# Designing a nanobody against the ClpS core domain

An exposed glutamate marks one edge of a mostly helical site on the target, an adaptor protein ClpS core domain-containing protein. The binder is a nanobody. All structures and binding changes here are computational predictions, unconfirmed by measurement.

Target sequence: MTVKVANKVETSSTVFQPKKYNVVFHNDNKTTMEFVMQLLVYIYDYDASSAYNTMMEVHERGAKIVGSYTKEIAESKQSKSVQLAINNGYPDFKVTVEES

Starting nanobody: EVQLLESGGGEVQPGGSLRLSCAASGFTRPIIYMSWYRQAPGKQREWVSTINIFGRTAYAESVKGRFTISRDNAKNTLYLQMSSLRAEDTAVYYCAALDFGERFTLERPAEDFQYWGQGTLVTVKP

In silico complex, binder last:
Amino acid sequence: MTVKVANKVETSSTVFQPKKYNVVFHNDNKTTMEFVMQLLVYIYDYDASSAYNTMMEVHERGAKIVGSYTKEIAESKQSKSVQLAINNGYPDFKVTVEES
Amino acid sequence: EVQLLESGGGEVQPGGSLRLSCAASGFTRPIIYMSWYRQAPGKQREWVSTINIFGRTAYAESVKGRFTISRDNAKNTLYLQMSSLRAEDTAVYYCAALDFGERFTLERPAEDFQYWGQGTLVTVKP
Repeated sequence: MTVKVANKVETSSTVFQPKKYNVVFHNDNKTTMEFVMQLLVYIYDYDASSAYNTMMEVHERGAKIVGSYTKEIAESKQSKSVQLAINNGYPDFKVTVEES
Repeated sequence: EVQLLESGGGEVQPGGSLRLSCAASGFTRPIIYMSWYRQAPGKQREWVSTINIFGRTAYAESVKGRFTISRDNAKNTLYLQMSSLRAEDTAVYYCAALDFGERFTLERPAEDFQYWGQGTLVTVKP
């Protein structure tokens, strides 16, 4: 069935914001602080000082929201983070996607 | 366009000091690894030192205690402070950069690096 672009335009005048999902890093005793910081820079576009501060919050609080994205983007970043963790010897590093 | 430009090479007496610089430009992502390599006449290029974006460093055993790597992230500039120079330190010194890598290790083979400078010559007189 055809969905008209004009319906999109009319519904966009009453647009609800897309649902956002939080990507959450969880602390563990094996994953190094440096590895966490490198993930934050590489995948989440942090600068070095923001990566350090966020890594310290993961360590101190046990978990930290590292970004908020649409569902597809959040799941993609979570999947890549876990894949890199496995590749770097941290298979138990936990990254979750949680409805905000 | 990505460029690495080394400077600071020259002639020095044994026991002397030199400071090398490498200015990086044209990168669109943070440069996670910056390294110095060197190549003496008739020898293969060898790793000297690496620093990552967070300031973690590693050194080849032959230069440990004599060379200090550092970087200025605001200027995207890499430095090598060389002290107690010896005749065997004579080489062309190359700056290398890697904006990301799937293995987060400091000592890396030269083949891992995509970006290289043209080199700066250091000559330690006999």

Numbering is sequential along each chain, not by an antibody scheme, and residues belong to the binder unless marked as the target's.

That glutamate, target Glu34, initially meets Asn52 and Arg56 of CDR2. CDR1 lies against target Gln38, Val41 and Tyr42, while CDR3 reaches across to target Asn87 and Asn88. Each mutant is built on and compared with the baseline, the best design so far.

## Mutant 1

Problem: What is the verdict on p.Tyr33Asp with p.Arg56Thr?

Solution: Predicted neutral, so the baseline stays. Asp33 loses the tyrosine's hydrogen bond to target Gln38. Thr56 replaces arginine's packing and salt bridge at target Glu34 with a hydrogen bond, which suggests that a small polar partner can serve there.

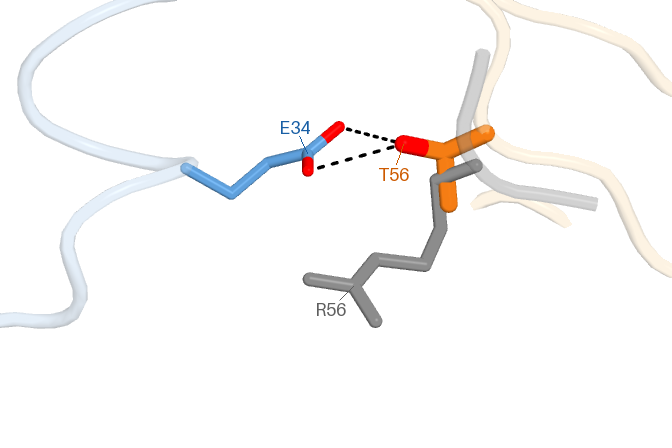
Close-up of p.Arg56Thr, with the old side chain gray, the new one orange and target Glu34 blue. Here and below, any dashes link polar atoms that lie close in one sampled model; the description keeps to bonds found in a majority of the models.

## Mutant 2

Problem: Which binds more tightly, the baseline or the mutant with p.Arg29Thr and p.Asn52Leu?

Solution: The baseline, by a wide predicted margin. Its Arg29 rests on target Tyr42 and hydrogen-bonds to that residue's backbone, while Asn52 bonds to target Glu34. Leucine's side chain cannot hydrogen-bond, but the mutant has no reliable placement, so the cause is uncertain.

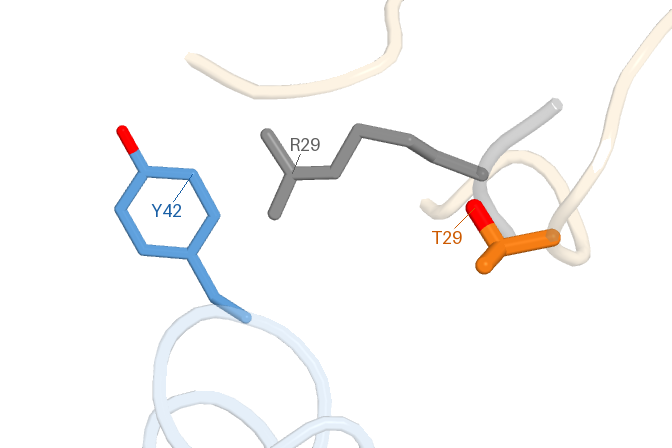
Substitution p.Arg29Thr, overlaid on the baseline pose beside target Tyr42.

## Mutant 3

Problem: Tag the combination of p.Arg29Val, p.Asn52Glu and p.Ile53Trp as better, worse or a tie.

Solution: Far worse in the prediction, with no trustworthy bound arrangement. Valine cannot reproduce arginine's hydrogen bond to target Tyr42, and Glu52 may repel target Glu34. Tryptophan adds bulk where Ile53 has no stable contact. Any of these could contribute.

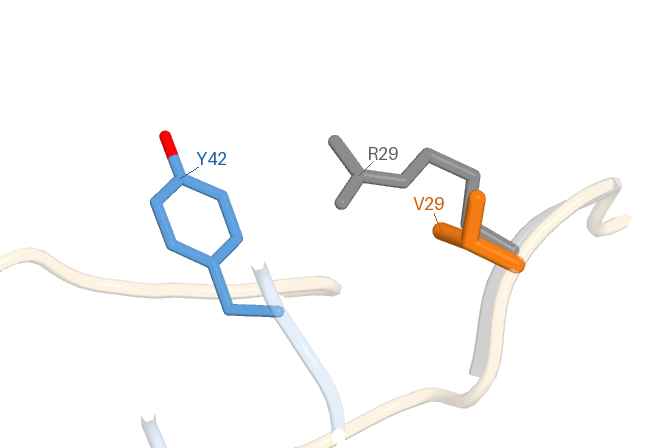
Substitution p.Arg29Val, overlaid on the baseline pose beside target Tyr42.

## Mutant 4

Problem: Do p.Arg29Leu, p.Arg103Tyr and p.Phe104His weaken or strengthen the association?

Solution: They are predicted to weaken it. In the baseline, Arg29 and Arg103 bond to the target backbone at Tyr42 and Asn87, respectively, and Phe104 lies against target Gln38. Disturbing both loops may be costly, although the new contacts cannot be assigned reliably.

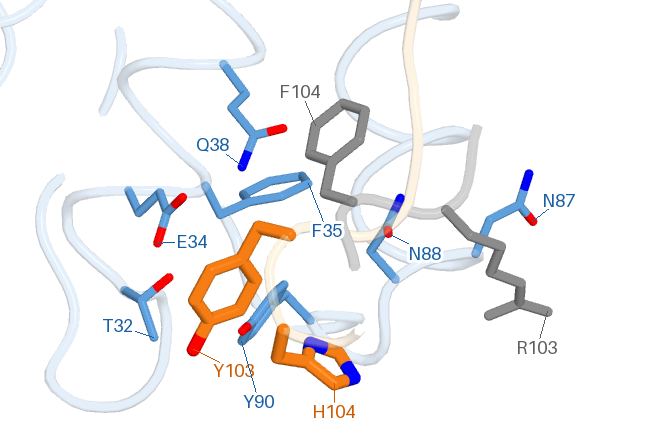
Substitutions p.Phe104His and p.Arg103Tyr, overlaid on the baseline pose near target Gln38, Asn87 and Asn88.

## Mutant 5

Problem: Briefly, what do p.Arg29Gln and p.Phe104Met do to binding?

Solution: No clear effect is predicted, and neither is kept. Gln29 still touches target Tyr42 but lacks the backbone hydrogen bond. Met104 leans on target Glu34 in place of phenylalanine's contacts with target Gln38 and Asn88. These flexible side chains may preserve enough packing to compensate.

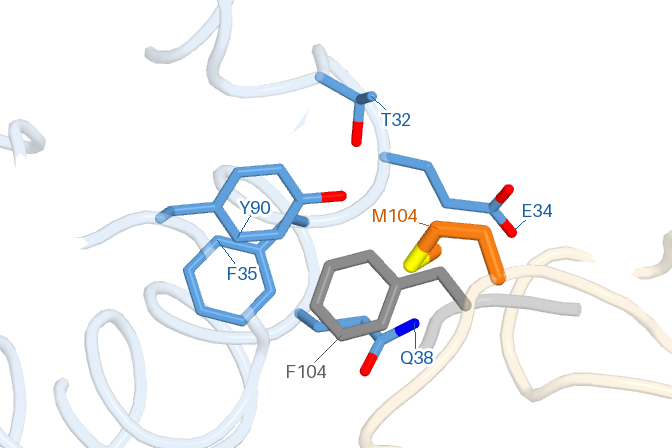
Substitution p.Phe104Met near target Glu34 and Gln38, with the old binder overlaid on the new pose.

## Mutant 6

Problem: Estimate whether p.Ile53Leu with p.Arg56Ser improves, impairs or maintains binding.

Solution: The pair is expected to improve it and becomes the baseline. Unlike isoleucine, Leu53 settles against target Val41 and Ala48, perhaps because its branching suits this nonpolar patch. Ser56 trades the salt bridge to target Glu34 for a hydrogen bond. Elsewhere, Arg29 gains a salt bridge to target Asp45 and a bond to the target Val41 backbone, while Phe54 exchanges contact with target Val41 for Glu34. Neither substitution can take sole credit.

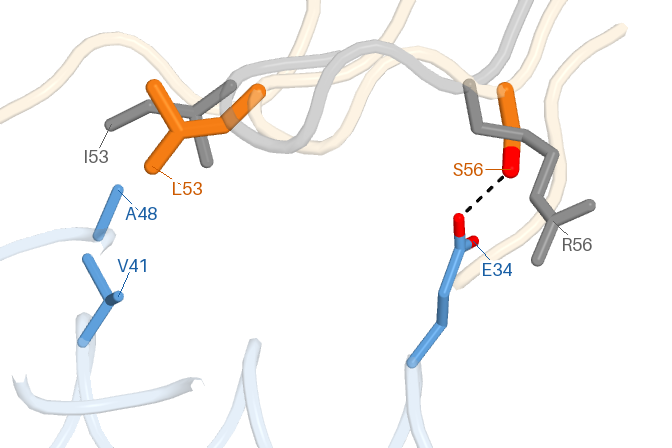
Substitutions p.Ile53Leu and p.Arg56Ser with target Glu34, Val41 and Ala48.

## Mutant 7

Problem: What is the verdict on p.Asp99Glu with p.Gln114Lys?

Solution: Predicted beneficial, and both carry forward. Neither CDR3 position touches the target steadily, before or after. Phe54 regains target Val41, while Arg29 loses its bond to that residue and Phe104 leaves target Leu39. These contacts do not explain the gain.

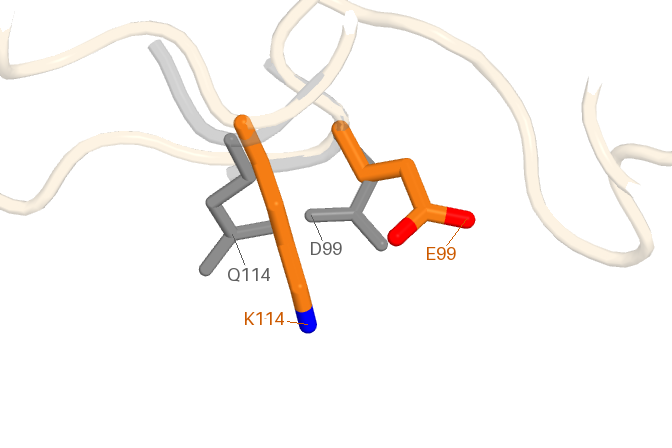
Substitutions p.Asp99Glu and p.Gln114Lys, with no target residue close enough to draw.

## Mutant 8

Problem: Which binds more tightly, the baseline or the mutant with p.Thr57Ser, p.Phe100Ile and p.Arg108Leu?

Solution: The baseline is predicted to. Phe100 spans target Tyr42 and Leu84, whereas Ile100 reaches only the tyrosine. Arg29 also stops resting on that tyrosine, though Phe104 recovers target Leu39. Positions 57 and 108 have no lasting contact either way, making isoleucine's shorter reach a plausible cause.

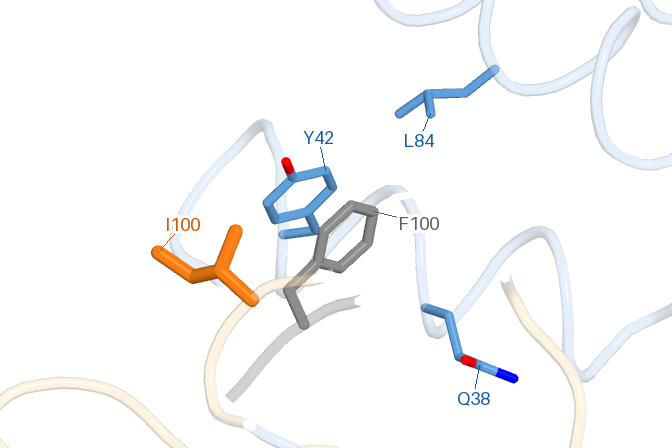
Substitution p.Phe100Ile with target Gln38, Tyr42 and Leu84.

## Mutant 9

Problem: Tag the combination of p.Arg29Trp, p.Ser56Asp and p.Glu102Gly as better, worse or a tie.

Solution: Much worse as modelled, with the binder's position unresolved. Glycine removes the Glu102 side chain, which pairs with target Lys80 and lies on Leu84. Asp56 may repel target Glu34, serine's former partner, and tryptophan may fit poorly where Arg29 meets target Tyr42.

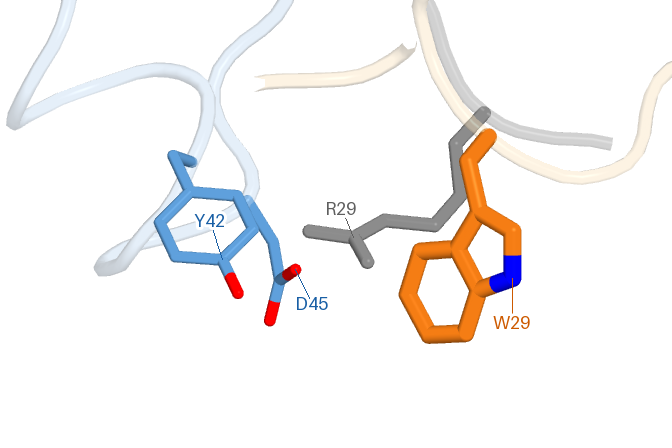
Substitution p.Arg29Trp, overlaid on the baseline pose near target Tyr42 and Asp45.

## Mutant 10

Problem: Do p.Thr57Ser and p.Phe100Ile weaken or strengthen the association?

Solution: They greatly weaken the computed association. Ile100 again keeps target Tyr42 but loses Leu84, Ser57 makes no steady contact, and Ile32 slips off target Gln38. Mutant 8 differs only by p.Arg108Leu and suffers less, for no evident reason at that position.

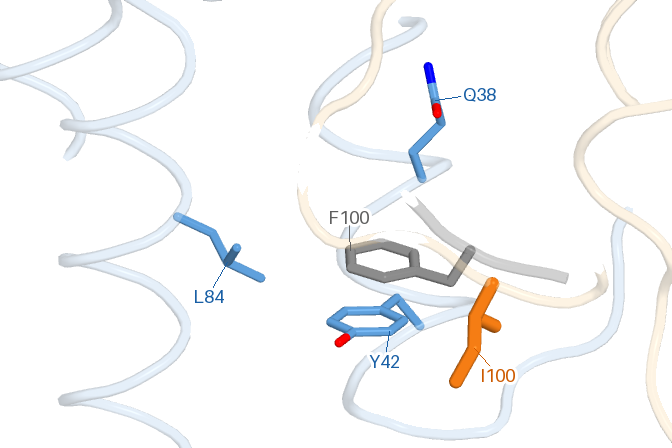
Substitution p.Phe100Ile among target Gln38, Tyr42 and Leu84.

## Mutant 11

Problem: Briefly, what do p.Tyr33Gln and p.Phe54Leu do to binding?

Solution: They severely impair predicted binding and leave no dependable pose. Phe54 covers target Glu34, Met37, Gln38, Val41 and Ala48, a surface that leucine may be too small to fill. The Tyr33 hydrogen bond to target Gln38 is also at stake, although mutant 1 tolerates its loss.

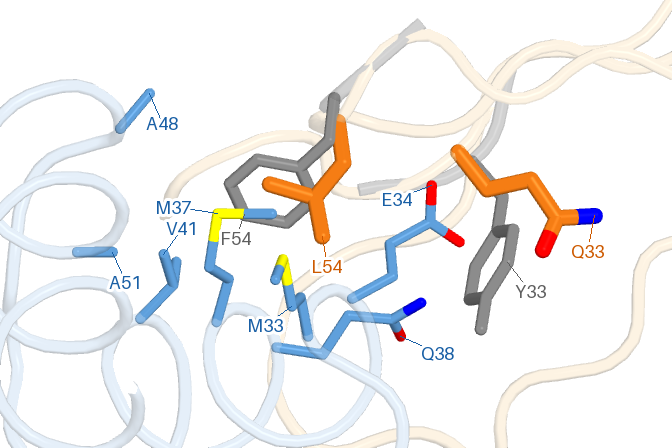
Substitutions p.Phe54Leu and p.Tyr33Gln, overlaid on the baseline pose near target Met37, Gln38 and Val41.

## Mutant 12

Problem: Estimate whether p.Phe54Tyr with p.Phe100Leu improves, impairs or maintains binding.

Solution: A large impairment is expected, and the new contacts are uncertain. Tyrosine's hydroxyl may be hard to accommodate near target Met37 and Ala48, while leucine may fail to span target Tyr42 and Leu84 as Phe100 does. The effects cannot be separated.

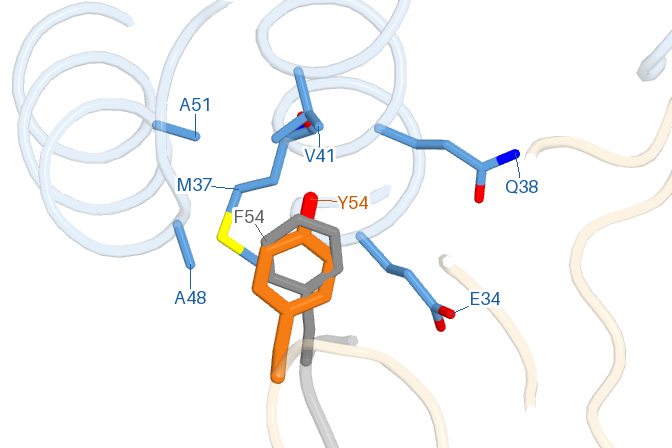
Substitution p.Phe54Tyr with target Met37, Val41 and Ala48.

## Mutant 13

Problem: What is the verdict on p.Glu102Asn with p.Arg103Ser?

Solution: Strongly detrimental in the prediction. Neutral Asn102 loses the salt bridge to target Lys80 and only grazes Leu84 and Asn88. Ser103 gives up the bond to target Asn87 and just brushes Asn88, to which the Phe104 backbone no longer bonds. The shorter side chains seem to loosen this stretch of CDR3.

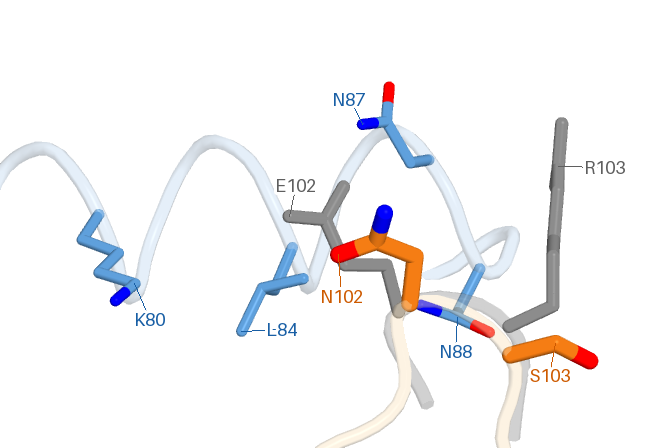
Substitutions p.Glu102Asn and p.Arg103Ser with target Lys80, Leu84, Asn87 and Asn88.

## Mutant 14

Problem: Which binds more tightly, the baseline or the mutant with p.Phe100Tyr, p.Arg103Lys and p.Phe104Leu?

Solution: The prediction favors the baseline. Tyr100 keeps target Tyr42 and Leu84 and adds Gln38. Lys103 still bonds to target Asn87, and Leu104 retains target Phe35, Gln38 and Asn88. With the partners preserved, the contacts leave the decline unexplained.

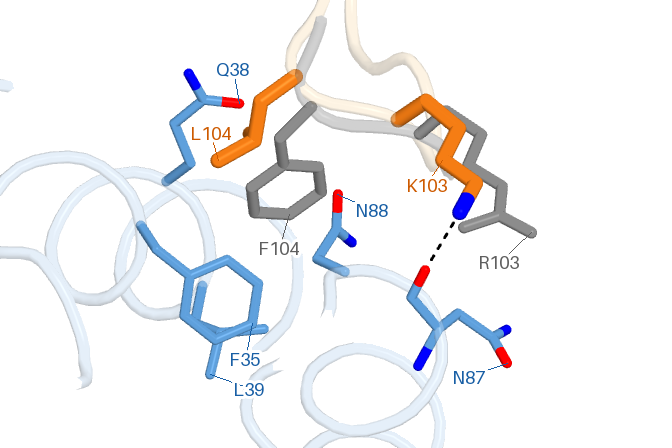
Substitutions p.Phe104Leu and p.Arg103Lys with target Phe35, Gln38, Asn87 and Asn88.

## Mutant 15

Problem: Tag p.Arg103Asn with p.Phe104His as better, worse or a tie.

Solution: Predicted far worse. Asn103 bonds through its backbone to target Asn88, and arginine's link to target Asn87 disappears. His104 leaves target Phe35, Gln38 and Asn88 to touch and hydrogen-bond with Tyr90. Phe100 gains target Gln38, but Phe54 loses target Glu34 and Glu102 loses target Leu84. The new polar contacts apparently cannot repay the lost packing.

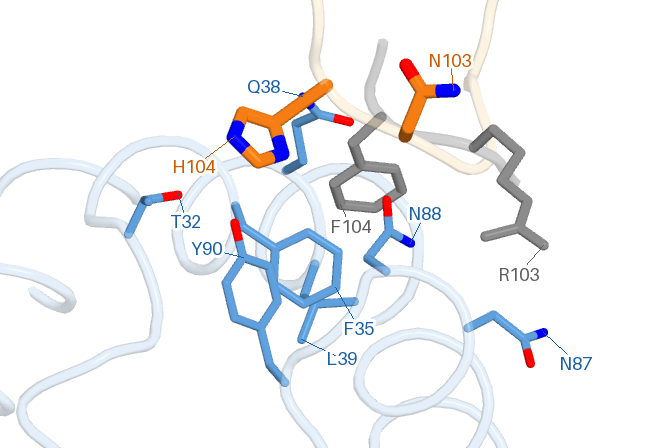
Substitutions p.Phe104His and p.Arg103Asn with target Phe35, Asn87, Asn88 and Tyr90.

## Mutant 16

Problem: Do p.Ile32Gly and p.Phe100Leu weaken or strengthen the association?

Solution: They sharply weaken the modelled association. Glycine has no side chain to replace Ile32 against target Gln38 and Val41. Leu100 keeps target Tyr42 but swaps Leu84 for Val41. Although Glu102 gains target Tyr42, packing is lost at Arg29, Leu53 and Phe54, suggesting a poorer overall fit.

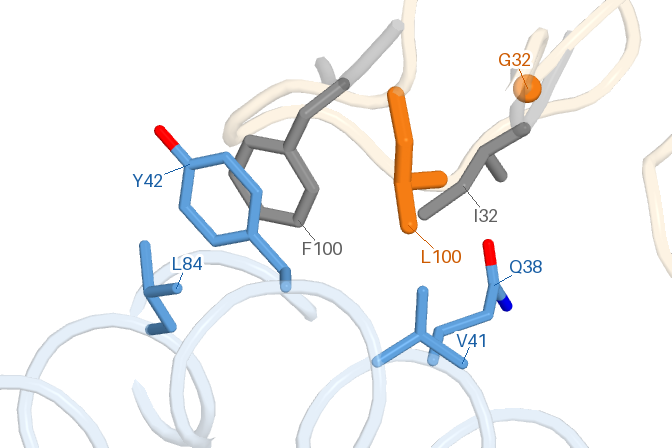
Substitutions p.Phe100Leu and p.Ile32Gly with target Gln38, Val41, Tyr42 and Leu84.

## Mutant 17

Problem: Briefly, what do p.Asn52Ser, p.Ser56Arg and p.Thr57Ser do to binding?

Solution: They improve predicted binding, and all are kept. Ser52 preserves the hydrogen bond to target Glu34, while Arg56 restores packing and a salt bridge there. Phe104 now touches that glutamate too, and position 57 still has no stable contact. A smaller residue at 52 may give arginine room, but no substitution is tested alone.

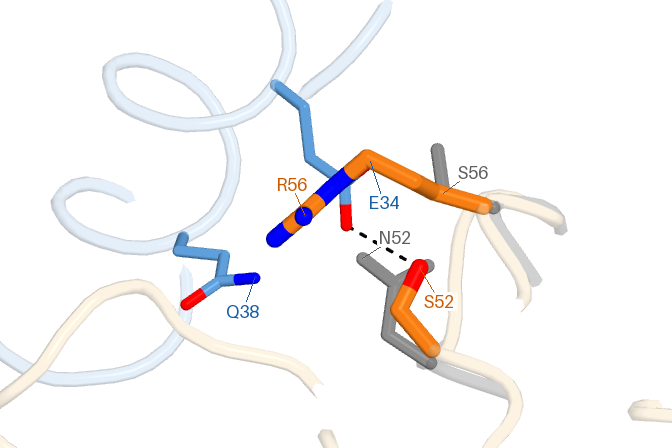
Substitutions p.Asn52Ser and p.Ser56Arg with target Glu34 and Gln38.

## What the target wants

Mutant 17 is the best design overall and is predicted to bind far better than the start. It carries p.Asn52Ser, p.Ile53Leu, p.Thr57Ser, p.Asp99Glu and p.Gln114Lys, with the original Arg56 restored, and its interface is modelled with confidence.

Final nanobody: EVQLLESGGGEVQPGGSLRLSCAASGFTRPIIYMSWYRQAPGKQREWVSTISLFGRSAYAESVKGRFTISRDNAKNTLYLQMSSLRAEDTAVYYCAALEFGERFTLERPAEDFKYWGQGTLVTVKP

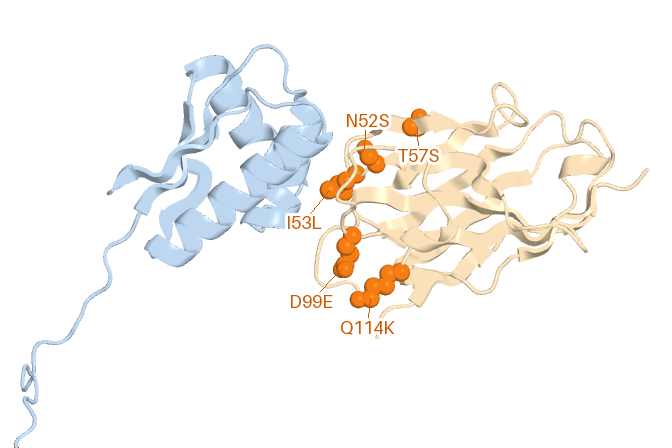
The final complex, with the target pale blue, the binder pale orange and side chains that differ from the start as orange spheres.

The predictions favor a nonpolar center against the target helices. Pro30 and Ile32 meet target Val41, Leu53 meets target Ala48, and Phe54 covers both along with target Met37. Phe100 bridges target Tyr42 and Leu84, while Phe104 sits among target Phe35, Gln38 and Tyr90.

Around that center, they favor complementary polar groups: a small hydrogen-bond donor at 52 and arginine at 56 for target Glu34, Arg29 for target Tyr42 and Asp45, and Glu102 for target Lys80. The CDR3 backbone supplies hydrogen bonds to target Asn88.

They disfavor combinations that put acids near target Glu34, shorten Ile32 or Glu102, introduce histidine at 104, or replace Phe54, Phe100 or Arg103, even conservatively. Because every mutant combines substitutions, these preferences at single positions remain inferences.